# An antibody Fv against the FAD assembly factor SdhE

The starting design is an antibody Fv whose loops sit across several helices and a connecting loop of SdhE, an FAD assembly factor from a Gammaproteobacteria bacterium. All structures and binding effects here are model predictions, and experiments might show something different.

Target sequence: MQTQTRDFSRLYWQCRRGMLELDLLLQGFMERRYHLLTRPQQRAFEQLLATSDQLLLEYLMGRTVPIDTEVANIVQQIRKAAEDQG

Starting design: VH: QVQLVQSGAEVKKPGASVKVSCKASGYTFPYAFFNWMRQAPGQGLEWMGWIATRSGITTYADKFQGRVTFTLDTSISTAYMELSRLRSDDTAVYYCARYGHTEDTGEREVIWGQGTLVTVSS VL: DVVMTQSPLSLPVTLGQPASISCRSSQSLLQSNGITLLHWYLQKPGQSPQLLIYEVSNRYSGVPDRFSGSGSGTDFTLKISRVEAEDVGVYYCMQESGDSSTFGQGTKLEIK

The two are predicted to dock like this:
Amino acid sequence: MQTQTRDFSRLYWQCRRGMLELDLLLQGFMERRYHLLTRPQQRAFEQLLATSDQLLLEYLMGRTVPIDTEVANIVQQIRKAAEDQG
Amino acid sequence: QVQLVQSGAEVKKPGASVKVSCKASGYTFPYAFFNWMRQAPGQGLEWMGWIATRSGITTYADKFQGRVTFTLDTSISTAYMELSRLRSDDTAVYYCARYGHTEDTGEREVIWGQGTLVTVSS
Amino acid sequence: DVVMTQSPLSLPVTLGQPASISCRSSQSLLQSNGITLLHWYLQKPGQSPQLLIYEVSNRYSGVPDRFSGSGSGTDFTLKISRVEAEDVGVYYCMQESGDSSTFGQGTKLEIK
Repeated sequence: MQTQTRDFSRLYWQCRRGMLELDLLLQGFMERRYHLLTRPQQRAFEQLLATSDQLLLEYLMGRTVPIDTEVANIVQQIRKAAEDQG
Repeated sequence: QVQLVQSGAEVKKPGASVKVSCKASGYTFPYAFFNWMRQAPGQGLEWMGWIATRSGITTYADKFQGRVTFTLDTSISTAYMELSRLRSDDTAVYYCARYGHTEDTGEREVIWGQGTLVTVSS
Repeated sequence: DVVMTQSPLSLPVTLGQPASISCRSSQSLLQSNGITLLHWYLQKPGQSPQLLIYEVSNRYSGVPDRFSGSGSGTDFTLKISRVEAEDVGVYYCMQESGDSSTFGQGTKLEIK
């Protein structure tokens, strides 16, 4: 419980990037969807956050697809979540 | 441009609490992080933690865990820091700093408040 | 906790001469995303701190190009190529982590 809370806060802080567009997409996804992910999907999201801002933007804009299929799946989920109206 | 205006100086007795406000003027409150720091007289800067404006998620430095609370009132674009069970060594200037992005271009923007002197004396 | 150690703590400089400030961290500041969140601040007398350099080497908006930052891992340097009177103040390095951010002790730059 404490570890999950600390992990969530740490990852949420990692969603703070140098570009506003990334902050919008990543913080929104963390708030709405992260808790719904399976543990392997959560780890794929962590791998995605290990990506530089430039490449991360390319992924989230749909210009490039990650090689890792689990990471590619998370990118699609983030893009889909951004399209949804609450 | 964006300014952070903090509440005025406070004098408190040991054991009391203080609540410092930090009002953002100029534009929107979301998608930013408010950091809180303090600086004891003649000393260096000490980080106290942050609060994310979109979610209200907080992190507190270990030294202050259990004594400090960060809150937001988004309706008036204001962040708050409350420090309880004050001691004389809590005497310091307390700063808020907003880490965010400019409204018009989305560029990185880091703005500090003017500081709030809190004096704790019996 | 990551300890940030600055040297020197006091730096008297002749106007127009270069200045250099060192900052060392107790552990690597390189994050998994390849970013190093090491920043430099200047606190001029009677003022709030202001950001000079972010992420090791990027000058913040409005910062003169006589300021430069460098370094990697645990060892970082701020340089001022030609010190001006307006550069007087206390310089802090700062590392950011999501759950423990820390400042160095500060380096007081003053004119001889």

Residues are numbered sequentially along each chain, without an antibody numbering scheme. At the centre of the site, heavy-chain Phe33 lies against target Tyr12, Trp13 and Arg16. Heavy-chain Ala52, Ser55 and Ile57 gather around target Tyr12, while heavy-chain Trp50 and light-chain Leu37 and Glu96 meet target Trp13. Heavy-chain Tyr31 and His101 cover the patch around target Leu20. Salt bridges join heavy-chain Arg54 to target Glu31, light-chain Glu96 to target Arg16, and light-chain Asp99 to target Arg6.

Each candidate is made from and compared with the baseline, the best design so far.

## CDR-L1 and CDR-H3

Problem: What happens when light-chain N33G removes a side chain from CDR-L1?

Solution: The modelled interaction gets much weaker, and the mutation is dropped. Light-chain Asn33 rests against target Ala50, whereas the glycine candidate cannot be placed reliably on the target. With no dependable new contacts to compare, the loss cannot be pinned on that particular contact.

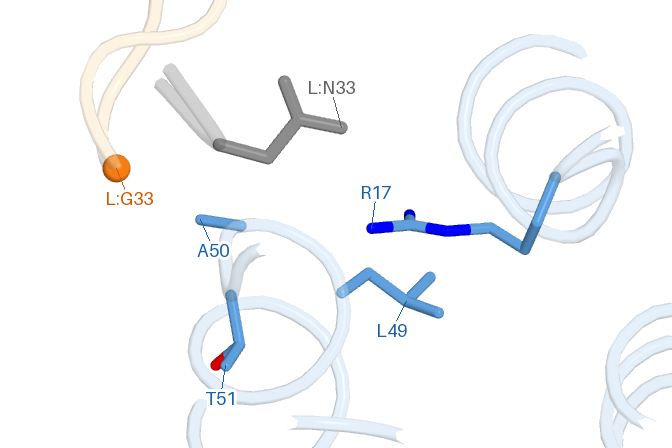
Light-chain N33G is shown with the old side chain in gray, the new residue in orange, and target Arg17, Leu49, Ala50 and Thr51 in blue. Dashes in these pictures mark polar contacts in a single prediction; the text follows the consensus of the predictions, so the two can differ.

Problem: How does heavy-chain R108G, in CDR-H3, fare?

Solution: It greatly weakens the modelled interaction, so the baseline stays. Heavy-chain Arg108 sits near target Arg16, and removing a positive charge there might be expected to ease repulsion. Yet the candidate has no well-defined binding position. The arginine may help shape its own loop, though the target contacts do not show this.

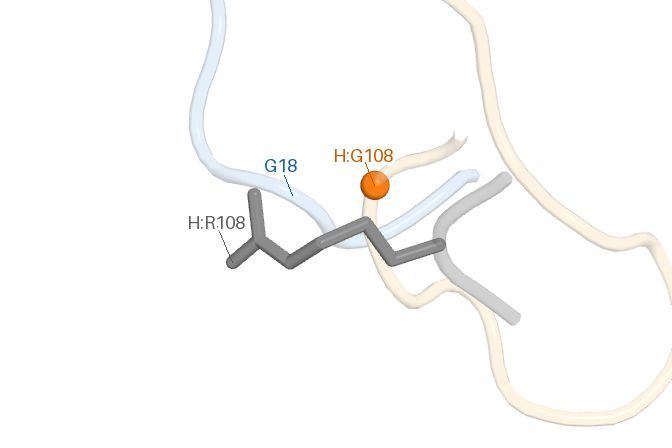
Heavy-chain R108G is shown with target Gly18.

Problem: What does heavy-chain G106H do in the same loop?

Solution: The modelled interaction becomes far weaker, and glycine is retained. Heavy-chain Gly106 only grazes target Gly18 and Leu20, and with histidine the arrangement of the complex is uncertain. A ring may be hard to accommodate, or the loop may need a backbone shape that glycine adopts easily.

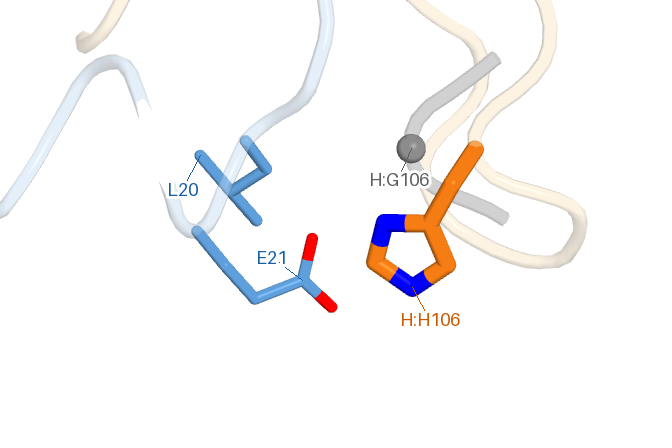
Heavy-chain G106H appears with target Leu20 and Glu21.

Problem: What is the effect of putting proline into CDR-H3 with heavy-chain R108P?

Solution: A much weaker modelled interaction results, and the starting design remains the baseline. The charge near target Arg16 is removed, but again no trustworthy placement emerges. Glycine and proline both have unusual backbone preferences, so neither candidate cleanly tests the charge alone.

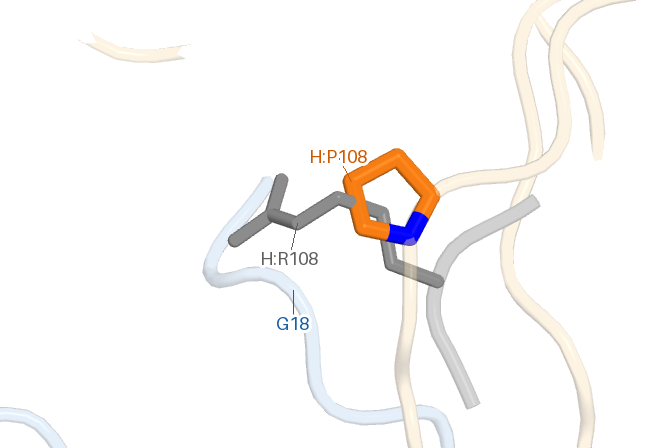
Heavy-chain R108P is drawn alongside target Gly18.

## CDR-L3 and CDR-H2 around the target's aromatic residues

Problem: How does light-chain G98P, in CDR-L3, compare with the baseline?

Solution: The modelled interaction gets much stronger, and this candidate becomes the baseline. Light-chain Gly98 hardly reaches target Trp13, while proline lies against both Trp13 and Arg10 of the target. Light-chain Asp99 also gains a salt bridge to target Arg10, and heavy-chain Ile57 meets target Ser9. Proline offers a nonpolar ring that suits an aromatic neighbour, and its restricted backbone probably helps position the adjacent aspartate.

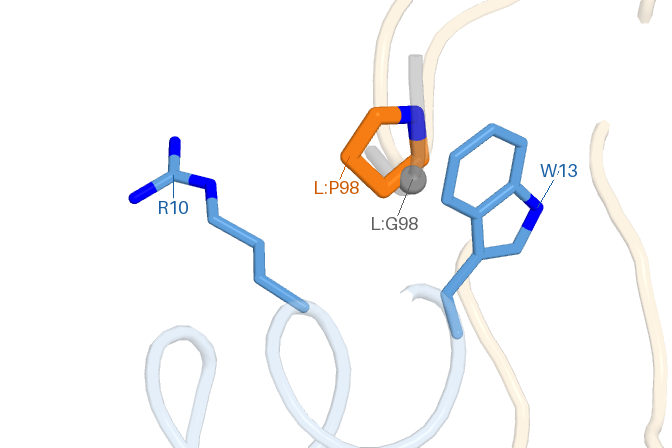
Light-chain G98P is shown with target Arg10 and Trp13.

Problem: What follows from heavy-chain A52P, in CDR-H2?

Solution: This mutation makes the modelled interaction far weaker and is set aside. Proline touches target Tyr12, as alanine does, but heavy-chain Ile57 loses target Ser9 and Tyr12, and heavy-chain Phe33 loses target Trp13. A new hydrogen bond from heavy-chain His101 to target Asp23 does not compensate. The ring likely disturbs the close fit around the target's aromatic pair.

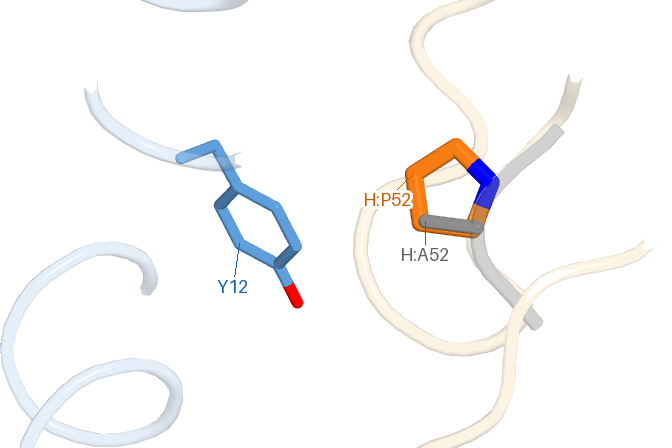
Heavy-chain A52P appears beside target Tyr12.

Problem: What happens when heavy-chain R54N makes a charged CDR-H2 position neutral?

Solution: The modelled interaction is about as strong as before, so the baseline stands. Arginine's packing and salt bridge with target Glu31 give way to a hydrogen bond from asparagine, and heavy-chain Ser55 picks up contact with that glutamate. The like-charge pairing with target Arg32 also disappears. These gains and losses plausibly cancel.

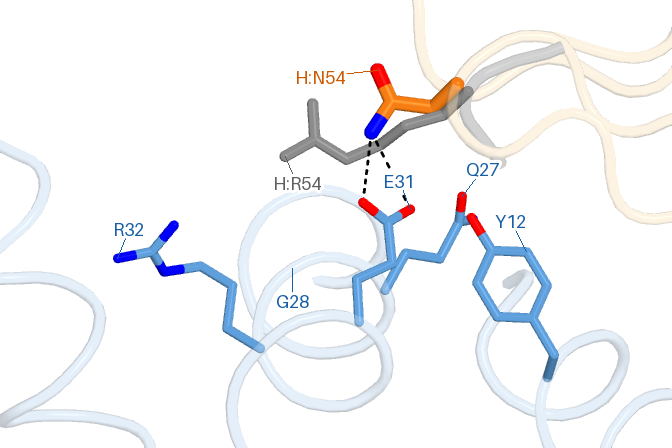
Heavy-chain R54N is shown among target Tyr12, Gln27, Gly28, Glu31 and Arg32.

## The CDR-L1 edge and neighbouring CDR-H3

Problem: How does light-chain N33G fare on the baseline that carries light-chain Pro98?

Solution: Here the modelled interaction hardly changes, and asparagine is kept. Glycine only brushes target Ala50, where asparagine makes fuller contact, and heavy-chain Tyr99 gains contact with target Arg16. The same mutation is very costly in the starting design, which suggests that a better-anchored complex can absorb a change that a marginal one cannot.

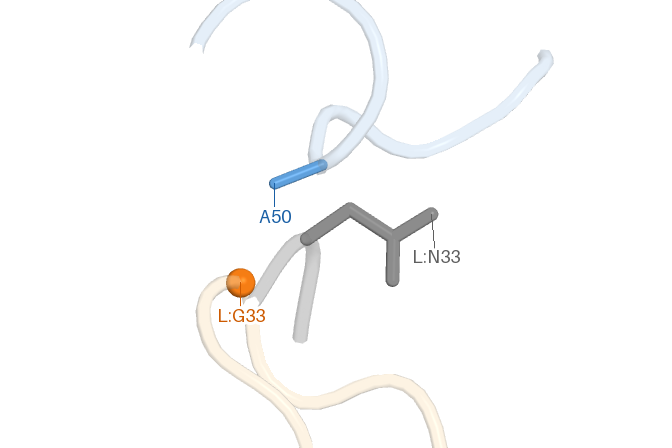
Light-chain N33G is shown near target Ala50, with the old binder laid onto the new pose.

Problem: What does light-chain I35K do in CDR-L1?

Solution: It strengthens the modelled interaction and is carried forward. Light-chain Ile35 has no consistent contact with the target, but lysine lies against target Asp53 and forms a salt bridge with it. Its length and positive charge appear to bring an unused acidic residue into the interface. Meanwhile, heavy-chain His101 trades its hydrogen bond to the backbone of target Arg17 for one to target Asp23, and settles against target Gly18.

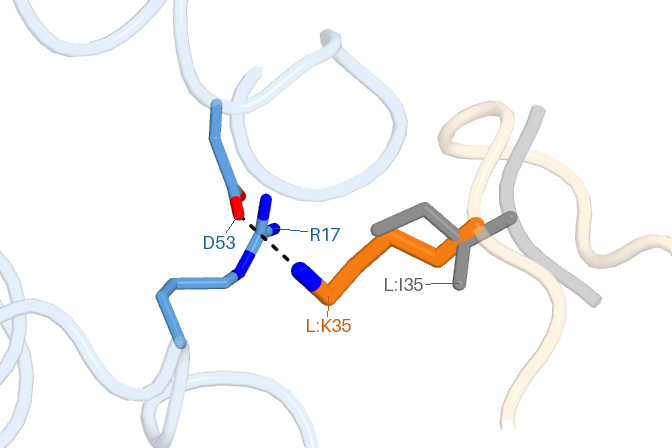
Light-chain I35K is drawn with target Arg17 and Asp53.

Problem: What comes of exchanging a ring for an amide in CDR-H3 with heavy-chain H101Q?

Solution: The modelled interaction gets weaker, so histidine stays. Glutamine keeps the hydrogen bond to target Asp23 but gives up histidine's fit against target Gly18, Met19 and Leu20. Heavy-chain Arg108 also comes close to the similarly charged target Arg16. The flat ring seems to supply packing that the hydrogen bond alone cannot replace.

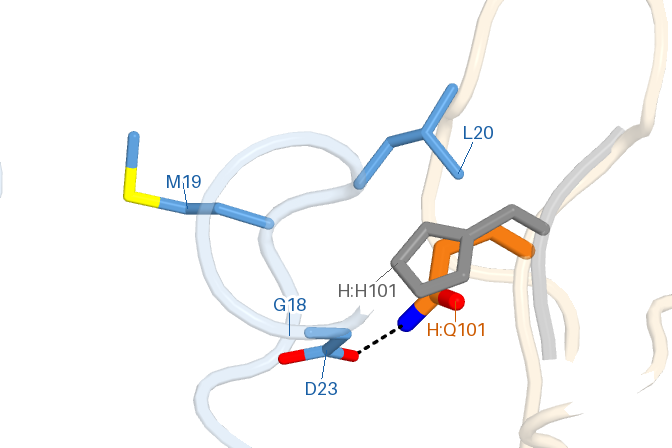
Heavy-chain H101Q is shown with target Gly18, Met19, Leu20 and Asp23.

Problem: How does the design respond when light-chain S32A removes a hydroxyl from CDR-L1?

Solution: The strength of the modelled interaction is essentially unchanged, and the baseline is kept. Serine and alanine both just skim target Ala50, so the hydroxyl appears to contribute little at this edge.

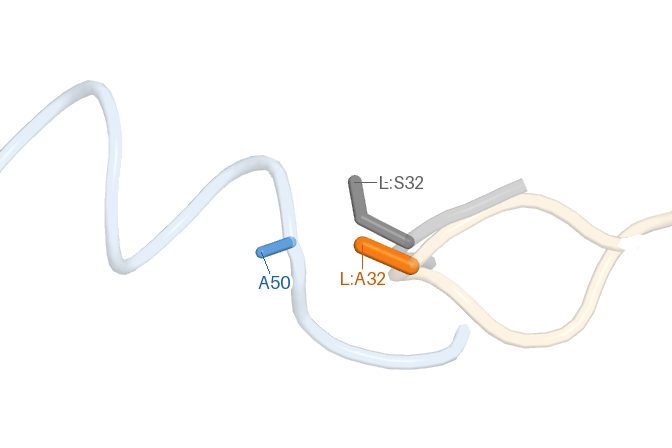
Light-chain S32A appears near target Ala50.

## The heavy-chain side of the interface

Problem: What is the effect of shortening a CDR-H2 side chain with heavy-chain I57V?

Solution: The modelled interaction holds roughly level, and isoleucine remains. Valine preserves the contacts with target Phe8, Ser9 and Tyr12 but no longer reaches target Gln4. The backbone hydrogen bond of heavy-chain Thr58 moves from target Gln4 to target Ser9. Either branched, nonpolar side chain seems able to cover the main patch.

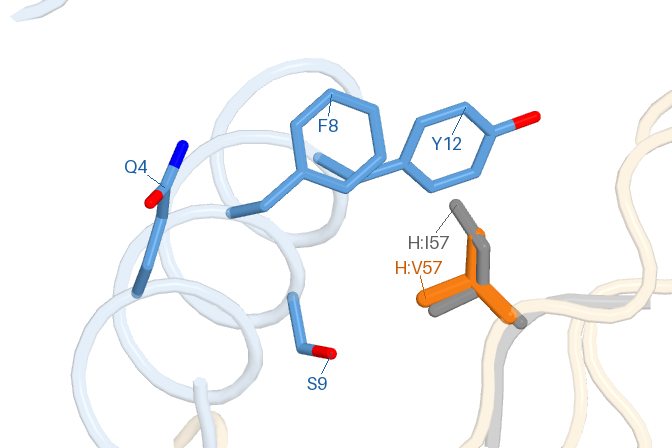
Heavy-chain I57V is shown with target Gln4, Phe8, Ser9 and Tyr12.

Problem: How does heavy-chain H101N, with a shorter amide than glutamine, fare in CDR-H3?

Solution: It gives a weaker modelled interaction than the baseline and is not kept. Asparagine retains the hydrogen bond to target Asp23 and the contact with target Leu20, but loses target Gly18 and Met19. Heavy-chain Arg108 again approaches target Arg16. Both amides thus suggest that histidine's broader coverage matters, although the nearby charge repulsion may share the blame.

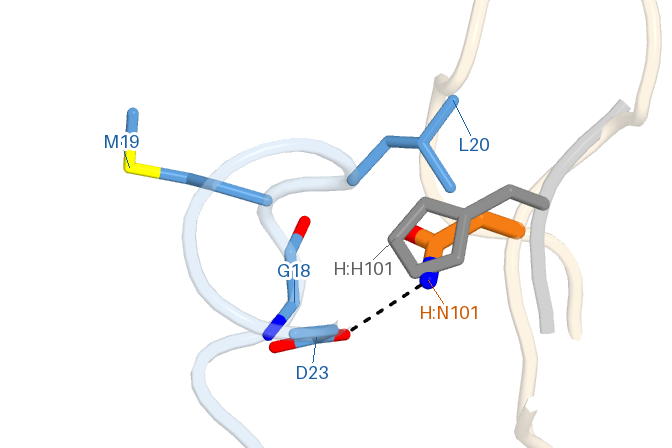
Heavy-chain H101N is drawn with target Gly18, Met19, Leu20 and Asp23.

Problem: What happens with heavy-chain S55P, in CDR-H2?

Solution: The modelled interaction gets stronger, making this candidate the baseline. Serine donates or accepts a hydrogen bond with target Tyr12 and touches both it and target Glu31, while proline rests against target Tyr12 and Gln2. Heavy-chain Thr58 loses its backbone hydrogen bond to target Gln4, but heavy-chain Phe29, in CDR-H1, gains contact with target Leu20, Asp23 and Leu24. The benefit may therefore come from a stiffer loop, from a shift in how the heavy chain sits, or from both.

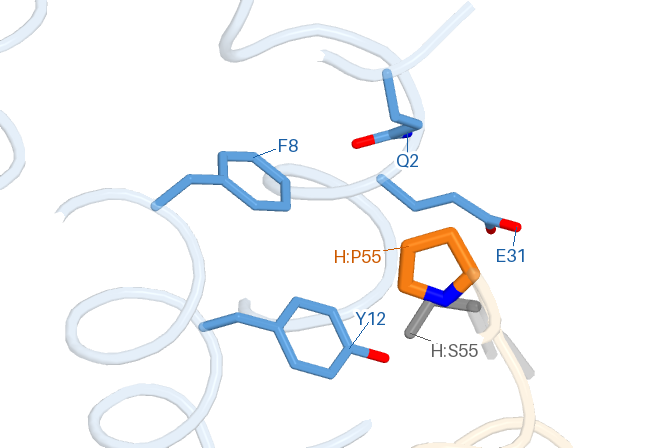
Heavy-chain S55P is shown with target Gln2, Phe8, Tyr12 and Glu31.

Problem: What does heavy-chain R54T do next to that proline?

Solution: There is no clear change in the modelled interaction, and arginine is retained. Arginine forms a salt bridge to target Glu31 and a backbone hydrogen bond to target Tyr12. Threonine loses the salt bridge but touches both residues and still hydrogen-bonds to the tyrosine. As with asparagine, a neutral polar residue appears sufficient here.

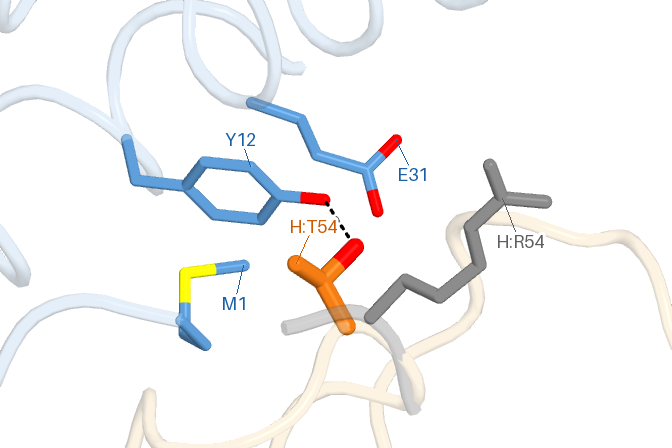
Heavy-chain R54T appears with target Met1, Tyr12 and Glu31.

Problem: How does heavy-chain G106Y, in CDR-H3, compare with the baseline?

Solution: The modelled interaction weakens, and the mutation is left out. Tyrosine makes real contact with target Leu20, which glycine scarcely reaches, and heavy-chain Tyr99 gains contact with target Arg16. However, heavy-chain Phe29 no longer lies against target Asp23, and light-chain Lys35 loses its packing with target Asp53. Together with the histidine candidate at this position, this suggests that a bulky ring disturbs more than it adds.

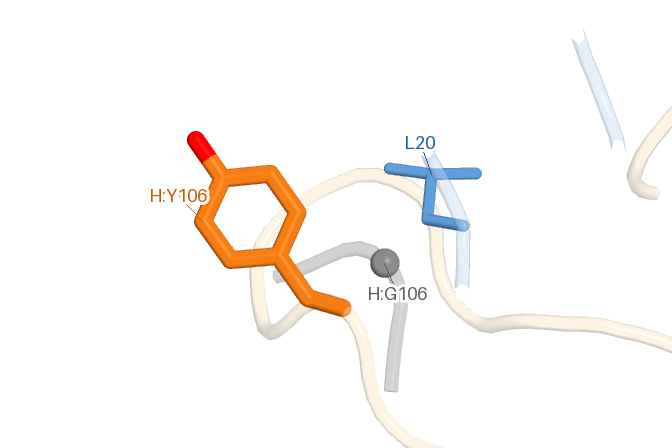
Heavy-chain G106Y is shown beside target Leu20.

## The interface as a whole

The best design of the series carries light-chain I35K/G98P and heavy-chain S55P. Its modelled interaction is much stronger than that of the starting design, and its interface is predicted with confidence.

Final design: VH: QVQLVQSGAEVKKPGASVKVSCKASGYTFPYAFFNWMRQAPGQGLEWMGWIATRPGITTYADKFQGRVTFTLDTSISTAYMELSRLRSDDTAVYYCARYGHTEDTGEREVIWGQGTLVTVSS VL: DVVMTQSPLSLPVTLGQPASISCRSSQSLLQSNGKTLLHWYLQKPGQSPQLLIYEVSNRYSGVPDRFSGSGSGTDFTLKISRVEAEDVGVYYCMQESPDSSTFGQGTKLEIK

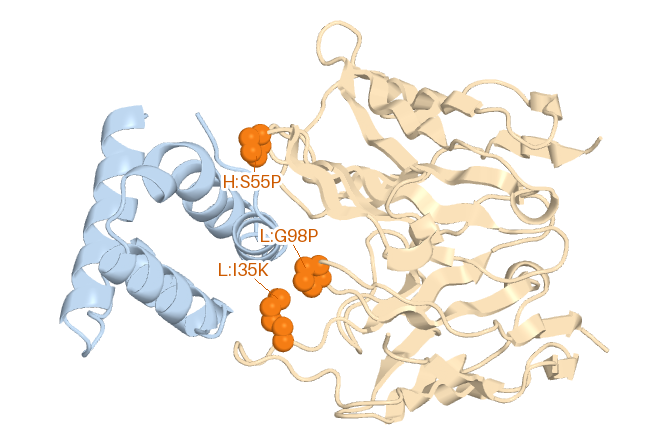
The whole final complex is shown with the target in pale blue, the binder in pale orange, and the side chains that differ from the start as orange spheres.

The predictions favor close packing around target Tyr12 and Trp13. Aromatic heavy-chain Phe33 and Trp50 sit at this centre with light-chain Leu37, supported by proline at light-chain 98 and heavy-chain 55, a small alanine at heavy-chain 52, and isoleucine or valine at heavy-chain 57. Nearby, heavy-chain Phe29 and Tyr31 cover the patch formed by target Leu20 and Leu24. Histidine is preferred at heavy-chain 101, where it both covers the target's loop and hydrogen-bonds to target Asp23.

Around this core, the predictions favor complementary charges on the light chain: Lys35 for target Asp53, Glu96 for target Arg16, and Asp99 for target Arg6 and Arg10. For unmutated positions such as these two acids, the case rests on contacts alone. Heavy-chain 54 is more forgiving, accepting arginine, asparagine or threonine, and light-chain 32 takes serine or alanine.

The predictions argue against proline at heavy-chain 52, amides at heavy-chain 101, bulky rings at heavy-chain 106 and, at least in the starting design, glycine or proline at heavy-chain 108. Glycine at light-chain 33 is tolerated only in the candidate that also has light-chain Pro98, so asparagine is the safer choice there.